Swapping side chains on a minibinder for an archaeal protein adenylyltransferase

Target, an archaeal protein adenylyltransferase: MKIIKEKYQPEKILIFGSRARGDHLLESDMDIIIVSSKFQGIDWIKRIREVSDLWEGLVLLEPLCYTPQEFEEKRKQIGIVNQAVKEGVEV

Starting binder: SMYRRLLREASPETRRRMRELRYLLRNFHFPDETAYRMIMAVVKFARRQGHSLAFQRAARRVFLDVLQ

Folding the sequences together gives this model.
């Protein structure tokens, strides 16, 4: 997590899914949304690949990576980002 | 290659799904979020088959690289 924060200096990190609800298993994925202006100009799949390569945790990271503009657009739509904003834990 | 190494280590069911996924990603164009969900479905299946975290990370990376 420190290395991800150092590289992308995110404006927002949200934990969502089972870990945010507290009903997760010990080996459950870490579901996160990362919001950073540093994703501008980087393909969506490349963002996931790069972030995943920096993750050193004991569980699989499932990142969703957006610029601030993309995040604001996605949060207004019914879907995973909208739900994560309502139920997620900001870190 | 890392792909062939993972196939050798994979359970029969995981190997079949990995081969099917590679075929689909190489022969069809999918929206990025759809392709990612397809990759994660196979990775999570591998976890249910008992494959290690190292295997799961390597599998995700191999298939994300196919999209590049």
């Amino acid at each position: 997590m420190k290395i991800i924060k150092e590289k992308y200096q995110p404006e927002k990190i949200l934990i969502f899914g089972s870990r945010a609800r507290g009903d997760h298993l010990l080996e459950s994925d870490m579901d996160i949304i990362i919001v950073s202006s540093k994703f501008q100009g980087i393909d969506w799949i490349k963002r996931i690949r790069e972030v995943s390569d920096l993750w050193e945790g004991l569980v699989l990271l499932e990142p969703l990576c957006y610029t601030p503009q993309e995040f604001e657009e996605k949060r207004k739509q019914i879907g995973i980002v909208n739900q994560a904003v309502k139920e997620g834990v900001e870190v | 290659s890392m792909y062939r190494r993972l196939l050798r280590e994979a359970s029969p069911e995981t190997r079949r799904r990995m081969r099917e996924l590679r075929y689909l990603l190489r022969n069809f164009h999918f929206p990025d979020e759809t392709a990612y969900r397809m990759i994660m479905a196979v990775v999570k299946f591998a976890r249910r088959q008992g494959h290690s975290l190292a295997f799961q990370r390597a599998a995700r990376r191999v298939f994300l690289d196919v999209l590049q």

None of these binders was made or tested, and every structure and binding effect here is a prediction.

1. The first round tried R61L in the binder's fourth helix. Arg61 formed a salt bridge with the target's Asp53 and lay against its like-charged Arg49. With this swap included, the binder was predicted to underperform the parent, meaning the best design so far, which was kept. The variant could not be placed reliably, but losing the salt bridge may have cost more than relieving the repulsion gained.

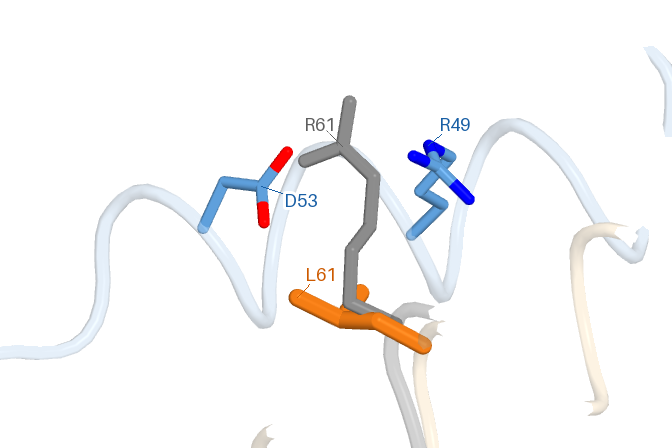
R61L beside the target's Arg49 and Asp53, with the old side chain gray, the new one orange and target residues blue. Dashes in these pictures mark polar contacts in a single prediction; some don't hold up in repeat predictions, and the text doesn't count them.

2. E33Q changed a third-helix glutamate that touched the target's Trp44 and paired with its Lys74. With the swap applied, predicted binding was roughly maintained, and the parent stayed. The variant's placement was uncertain, though the result hinted that the negative charge was dispensable.

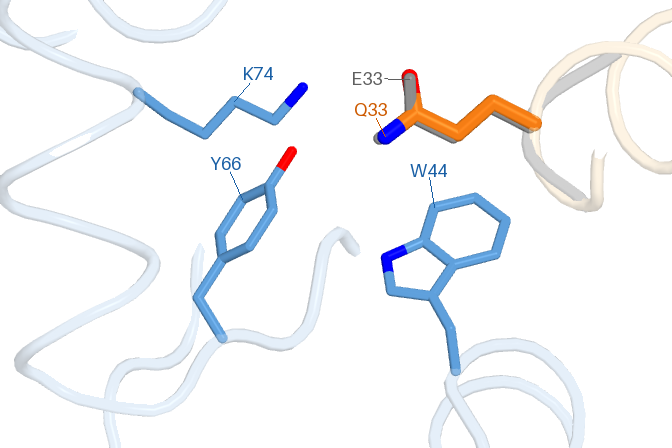
E33Q with the target's Trp44, Tyr66 and Lys74.

3. Y36F removed the hydroxyl from a third-helix tyrosine resting against the target's Trp44 and Ile48. Computed affinity held near the parent's, and the swap was not adopted. No dependable binding geometry emerged, but the ring that both residues share plausibly mattered more than the hydroxyl.

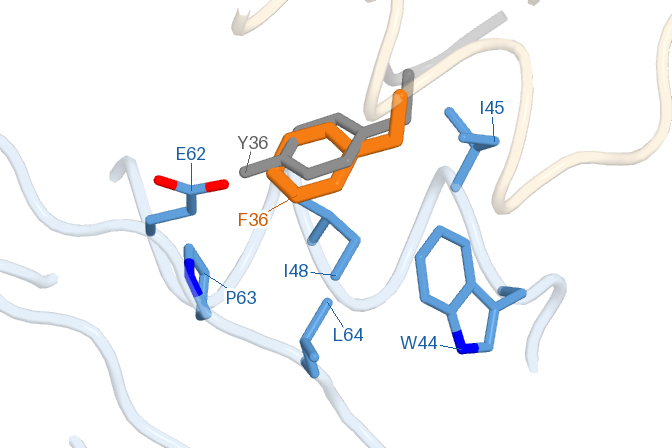
Y36F among the target's Trp44, Ile45, Ile48, Glu62, Pro63 and Leu64.

4. K44N replaced the third-helix lysine that formed a salt bridge with Glu62, on a target strand. Introduced into this binder, it was a predicted setback and was dropped. The modelled complex was too uncertain to read, although a short, neutral asparagine would be a poor substitute in that charge pair.

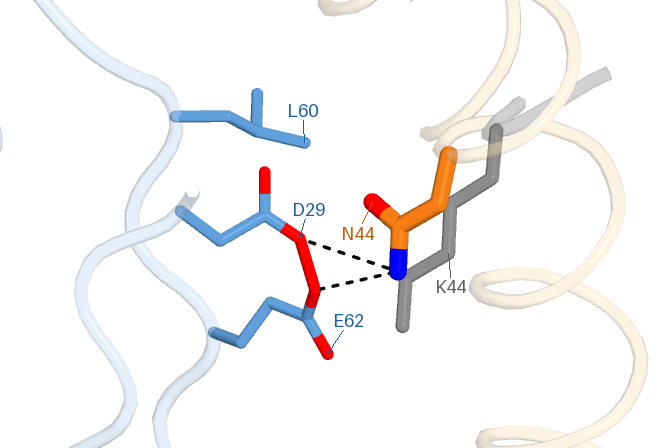
K44N near the target's Asp29, Leu60 and Glu62.

5. R47K exchanged one positive residue for another in the third helix, where Arg47 paired with Asp29 in a target loop. Carrying this swap, the binder was expected to outbind the parent, and it became the new parent. Lys47 kept the salt bridge and added a hydrogen bond to the backbone of the target's Glu27. Its compact charged tip may have fitted this acidic loop better than arginine's broad one.

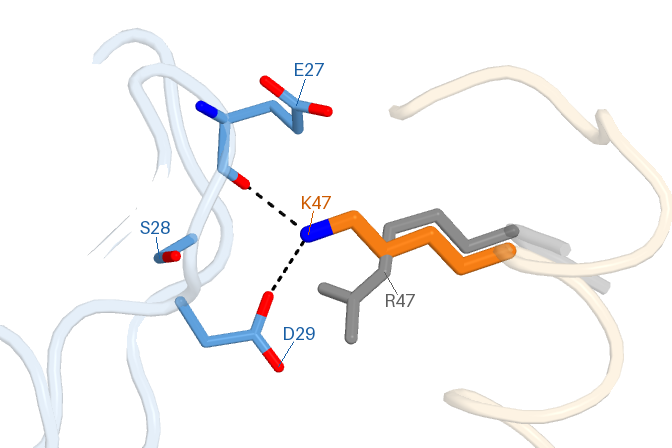
R47K at the target's Glu27, Ser28 and Asp29.

6. D32A trimmed a third-helix aspartate that touched the target's Trp44 and Ile45 and sat close to its Asp43. With the swap applied, modelled binding was enhanced, and Ala32 was carried forward. Alanine still met both hydrophobic residues, so the gain probably came from removing a negative charge next to another.

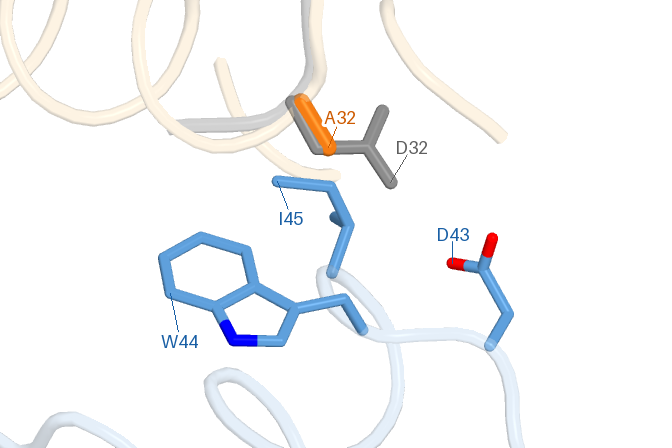
D32A beside the target's Asp43, Trp44 and Ile45.

7. R60M altered the fourth helix, where Arg60 leaned on the target's Leu60 and hydrogen-bonded to the backbone of its Leu61. Predicted affinity increased greatly, and the swap joined the parent. Met60 only grazed the target's Ile48, Ser52, Leu60, Leu61 and Pro63, but contacts appeared elsewhere. The binder's Tyr36 and Arg57 hydrogen-bonded to the backbones of the target's Pro63 and Ser52, respectively, and the binder's Leu64 reached the target's Ile48. A flexible, nonpolar residue in this largely hydrophobic patch perhaps let its neighbours settle more closely.

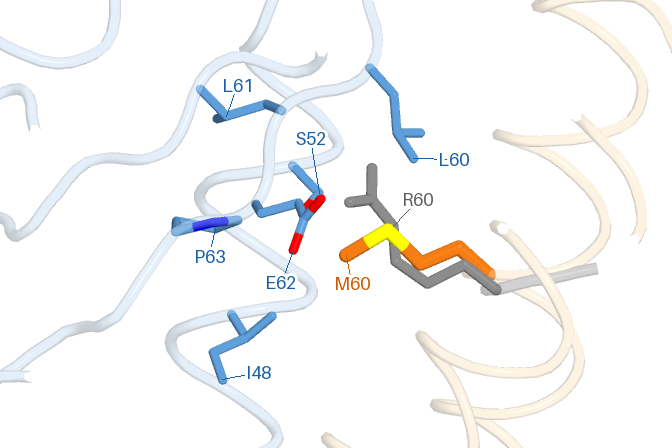
R60M among the target's Ile48, Ser52, Leu60, Leu61, Glu62 and Pro63.

8. M60Q put a polar side chain of similar length in place of that lightly touching methionine. The swap was a setback for computed binding, so Met60 stayed. Gln60 hydrogen-bonded to the backbone of the target's Leu61, as arginine had. Both fared worse than methionine, suggesting that this bond did not repay the cost of burying a polar group.

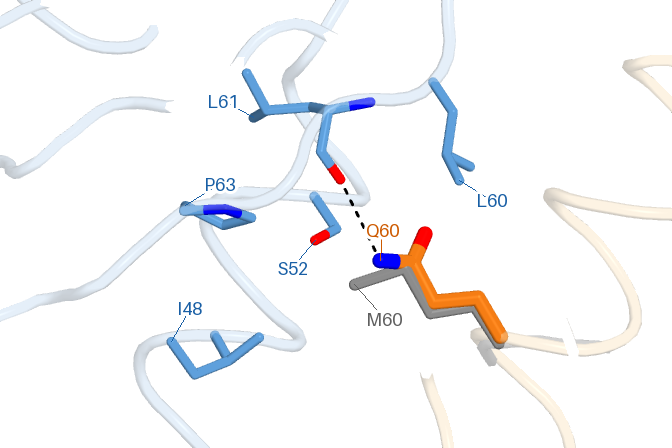
M60Q among the target's Ile48, Ser52, Leu60, Leu61 and Pro63.

9. R19E reversed a charge in the second helix, where Arg19 had no lasting contact with the target. With it included, the binder was predicted to track the parent closely, and the swap was set aside. Glu19 also stayed clear of the target, which probably explained why its charge mattered little.

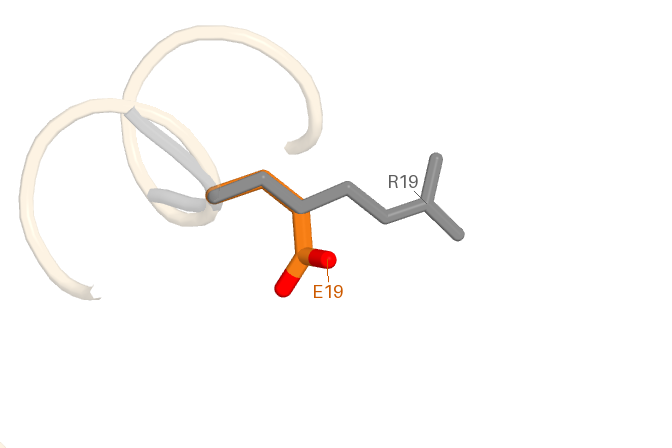
R19E, with no target residue near enough to draw.

10. L21A shortened another second-helix residue that lay off the interface. With the swap applied, expected binding was about the same, and the parent was retained. Ala21 made no steady target contact either. The binder's Glu33 gained a hydrogen bond to the target's Tyr66 while Arg57 lost its bond to the target's Ser52, with no evident net effect.

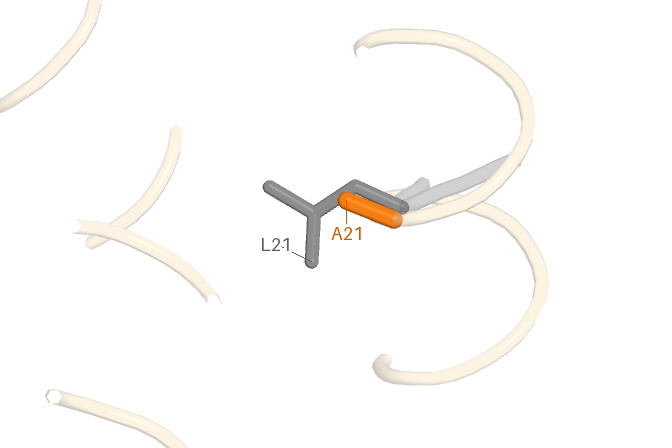
L21A, with no target residue within drawing range.

11. L64F enlarged a fourth-helix leucine nestled against Ile45, Ile48 and Arg49 on a target helix. Modelled affinity decreased sharply, and Leu64 was kept. Phe64 retained Ile48 and Arg49 but lost Ile45. The binder's Asp65 also stopped resting against the target's Arg49, although Met60 made firmer contact with the target's Leu60. The rigid ring was probably the wrong shape for a spot that leucine fitted.

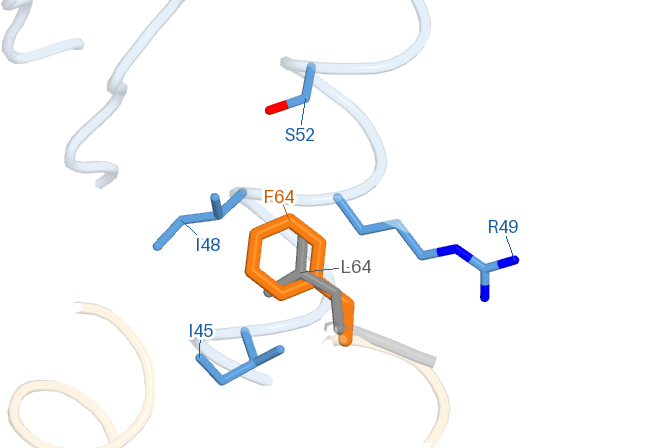
L64F against the target's Ile45, Ile48, Arg49 and Ser52.

12. E33I returned to the binder glutamate that contacted the target's Trp44 and Lys74. Introduced here, isoleucine was a predicted setback and was discarded. Ile33 still touched Trp44, but the salt bridge was gone. Since neutral glutamine had been tolerated in an earlier parent, the loss of polarity or the branched shape seemed a likelier cause than charge alone.

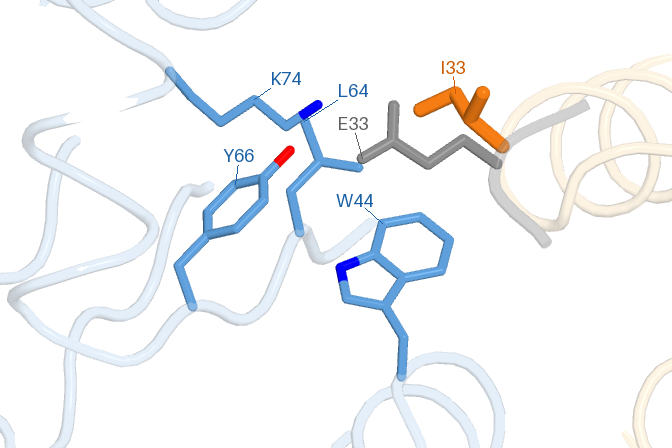
E33I with the target's Trp44, Leu64, Tyr66 and Lys74.

13. K47R restored the original residue where the binder's Lys47 engaged the target's Asp29 and the backbone of Glu27. With arginine back, the binder was expected to underperform the parent, so lysine remained. The salt bridge survived, but the backbone bond vanished, and the binder's Leu64 lost touch with the target's Ile48. This agreed with round 5 and again pointed to the Glu27 bond as lysine's likely advantage.

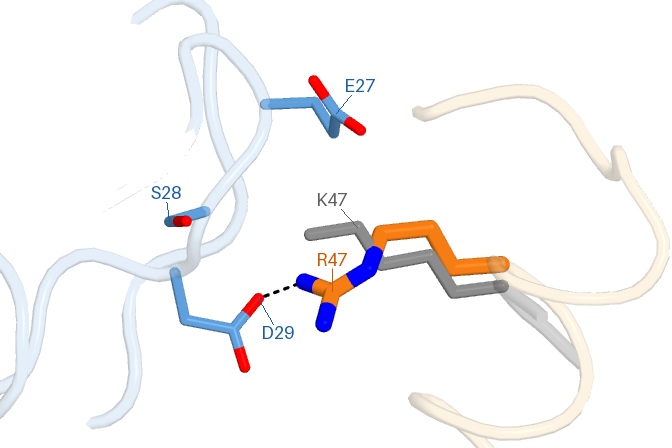
K47R at the target's Glu27, Ser28 and Asp29.

14. M40A cut back a third-helix methionine that lay across the target's Leu60 and Glu62. With the swap applied, predicted binding was greatly reduced, and Met40 stayed. Ala40 merely brushed Glu62, while the binder's Arg57 and Leu64 lost their holds on the target's Ser52 and Ile48. New contacts from Glu33 to the target's Tyr66 and from Lys47 to its Glu27 did not compensate. Alanine probably left a gap that loosened the surrounding interface.

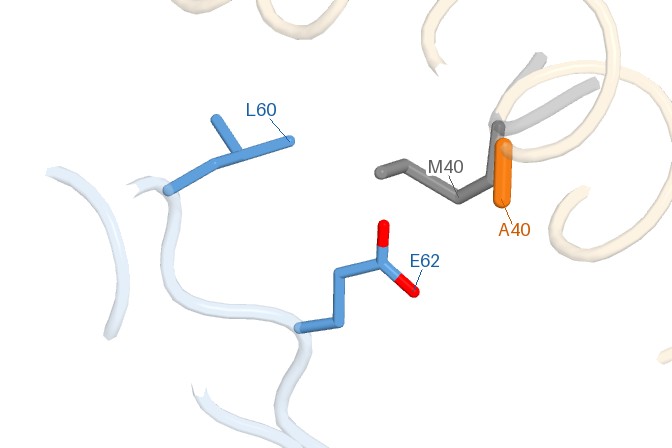
M40A beside the target's Leu60 and Glu62.

15. L53D placed a charge in the fourth helix, where Leu53 covered the target's loop residues Leu58, Val59 and Leu60. Computed affinity fell steeply, and the parent was unchanged. The aspartate kept only a faint contact with Leu58, and the binder's Arg57 shifted its backbone bond from the target's Ser52 to Gly57. A short, charged side chain presumably could not cover this hydrophobic stretch.

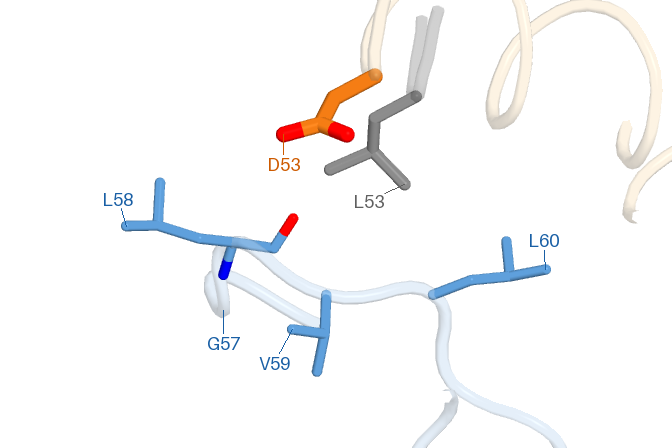
L53D facing the target's Gly57, Leu58, Val59 and Leu60.

16. L67F enlarged the leucine at the end of the fourth helix, which touched the target's Ile45. The swap was a large setback for predicted binding and was not kept. Phe67 still met Ile45, and the binder's Glu33 and Gln68 even gained contacts, while its Leu64 lost the target's Ile48. Crowding was possible, but these changes did not clearly explain so large a drop.

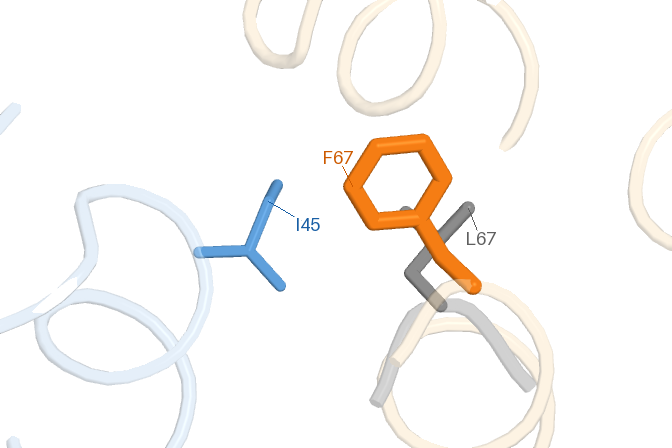
L67F beside the target's Ile45.

The best design overall was the one reached in round 7, combining R47K, D32A and R60M. It was predicted to bind far better than the starting binder, and its interface was modelled with confidence.

Final binder: SMYRRLLREASPETRRRMRELRYLLRNFHFPAETAYRMIMAVVKFAKRQGHSLAFQRAAMRVFLDVLQ

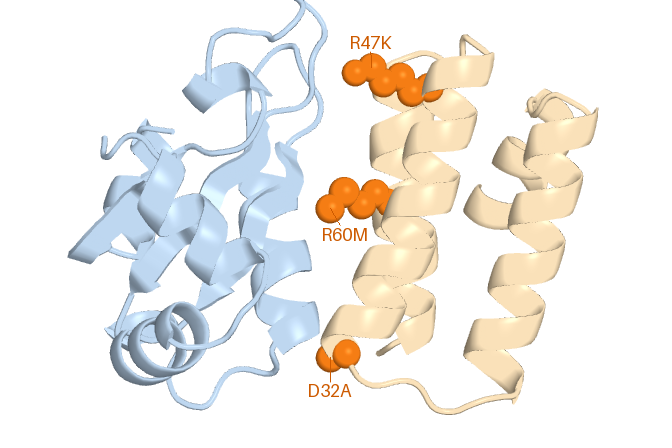
The whole final complex, with the target pale blue, the binder pale orange and side chains that differ from the start as orange spheres.

For this target, the predictions favored well-fitted nonpolar side chains on the binder's third and fourth helices. Met40 and Leu53 covered the target's Leu58 to Glu62 region, and Met60 beat both polar alternatives nearby. Leu64 and Leu67 suited the target helix bearing Ile45, while an aromatic ring at binder position 36 met the target's Trp44 and Ile48. Small, neutral Ala32 suited the spot beside the target's Asp43.

Around that core, the predictions favored Lys44, Lys47 and Arg61 opposite the target's Glu62, Asp29 and Asp53, respectively, and a polar residue at binder position 33 near the target's Lys74. Arg57 and Asp65 also made polar contacts but were never varied, and the swaps at positions 19 and 21 mattered little. The binder changes to avoid, on these predictions, were an acid at 32 or 53, a polar residue at 60, alanine at 40, isoleucine at 33, arginine at 47, loss of the positive charge at 44 or 61, and phenylalanine at 64 or 67.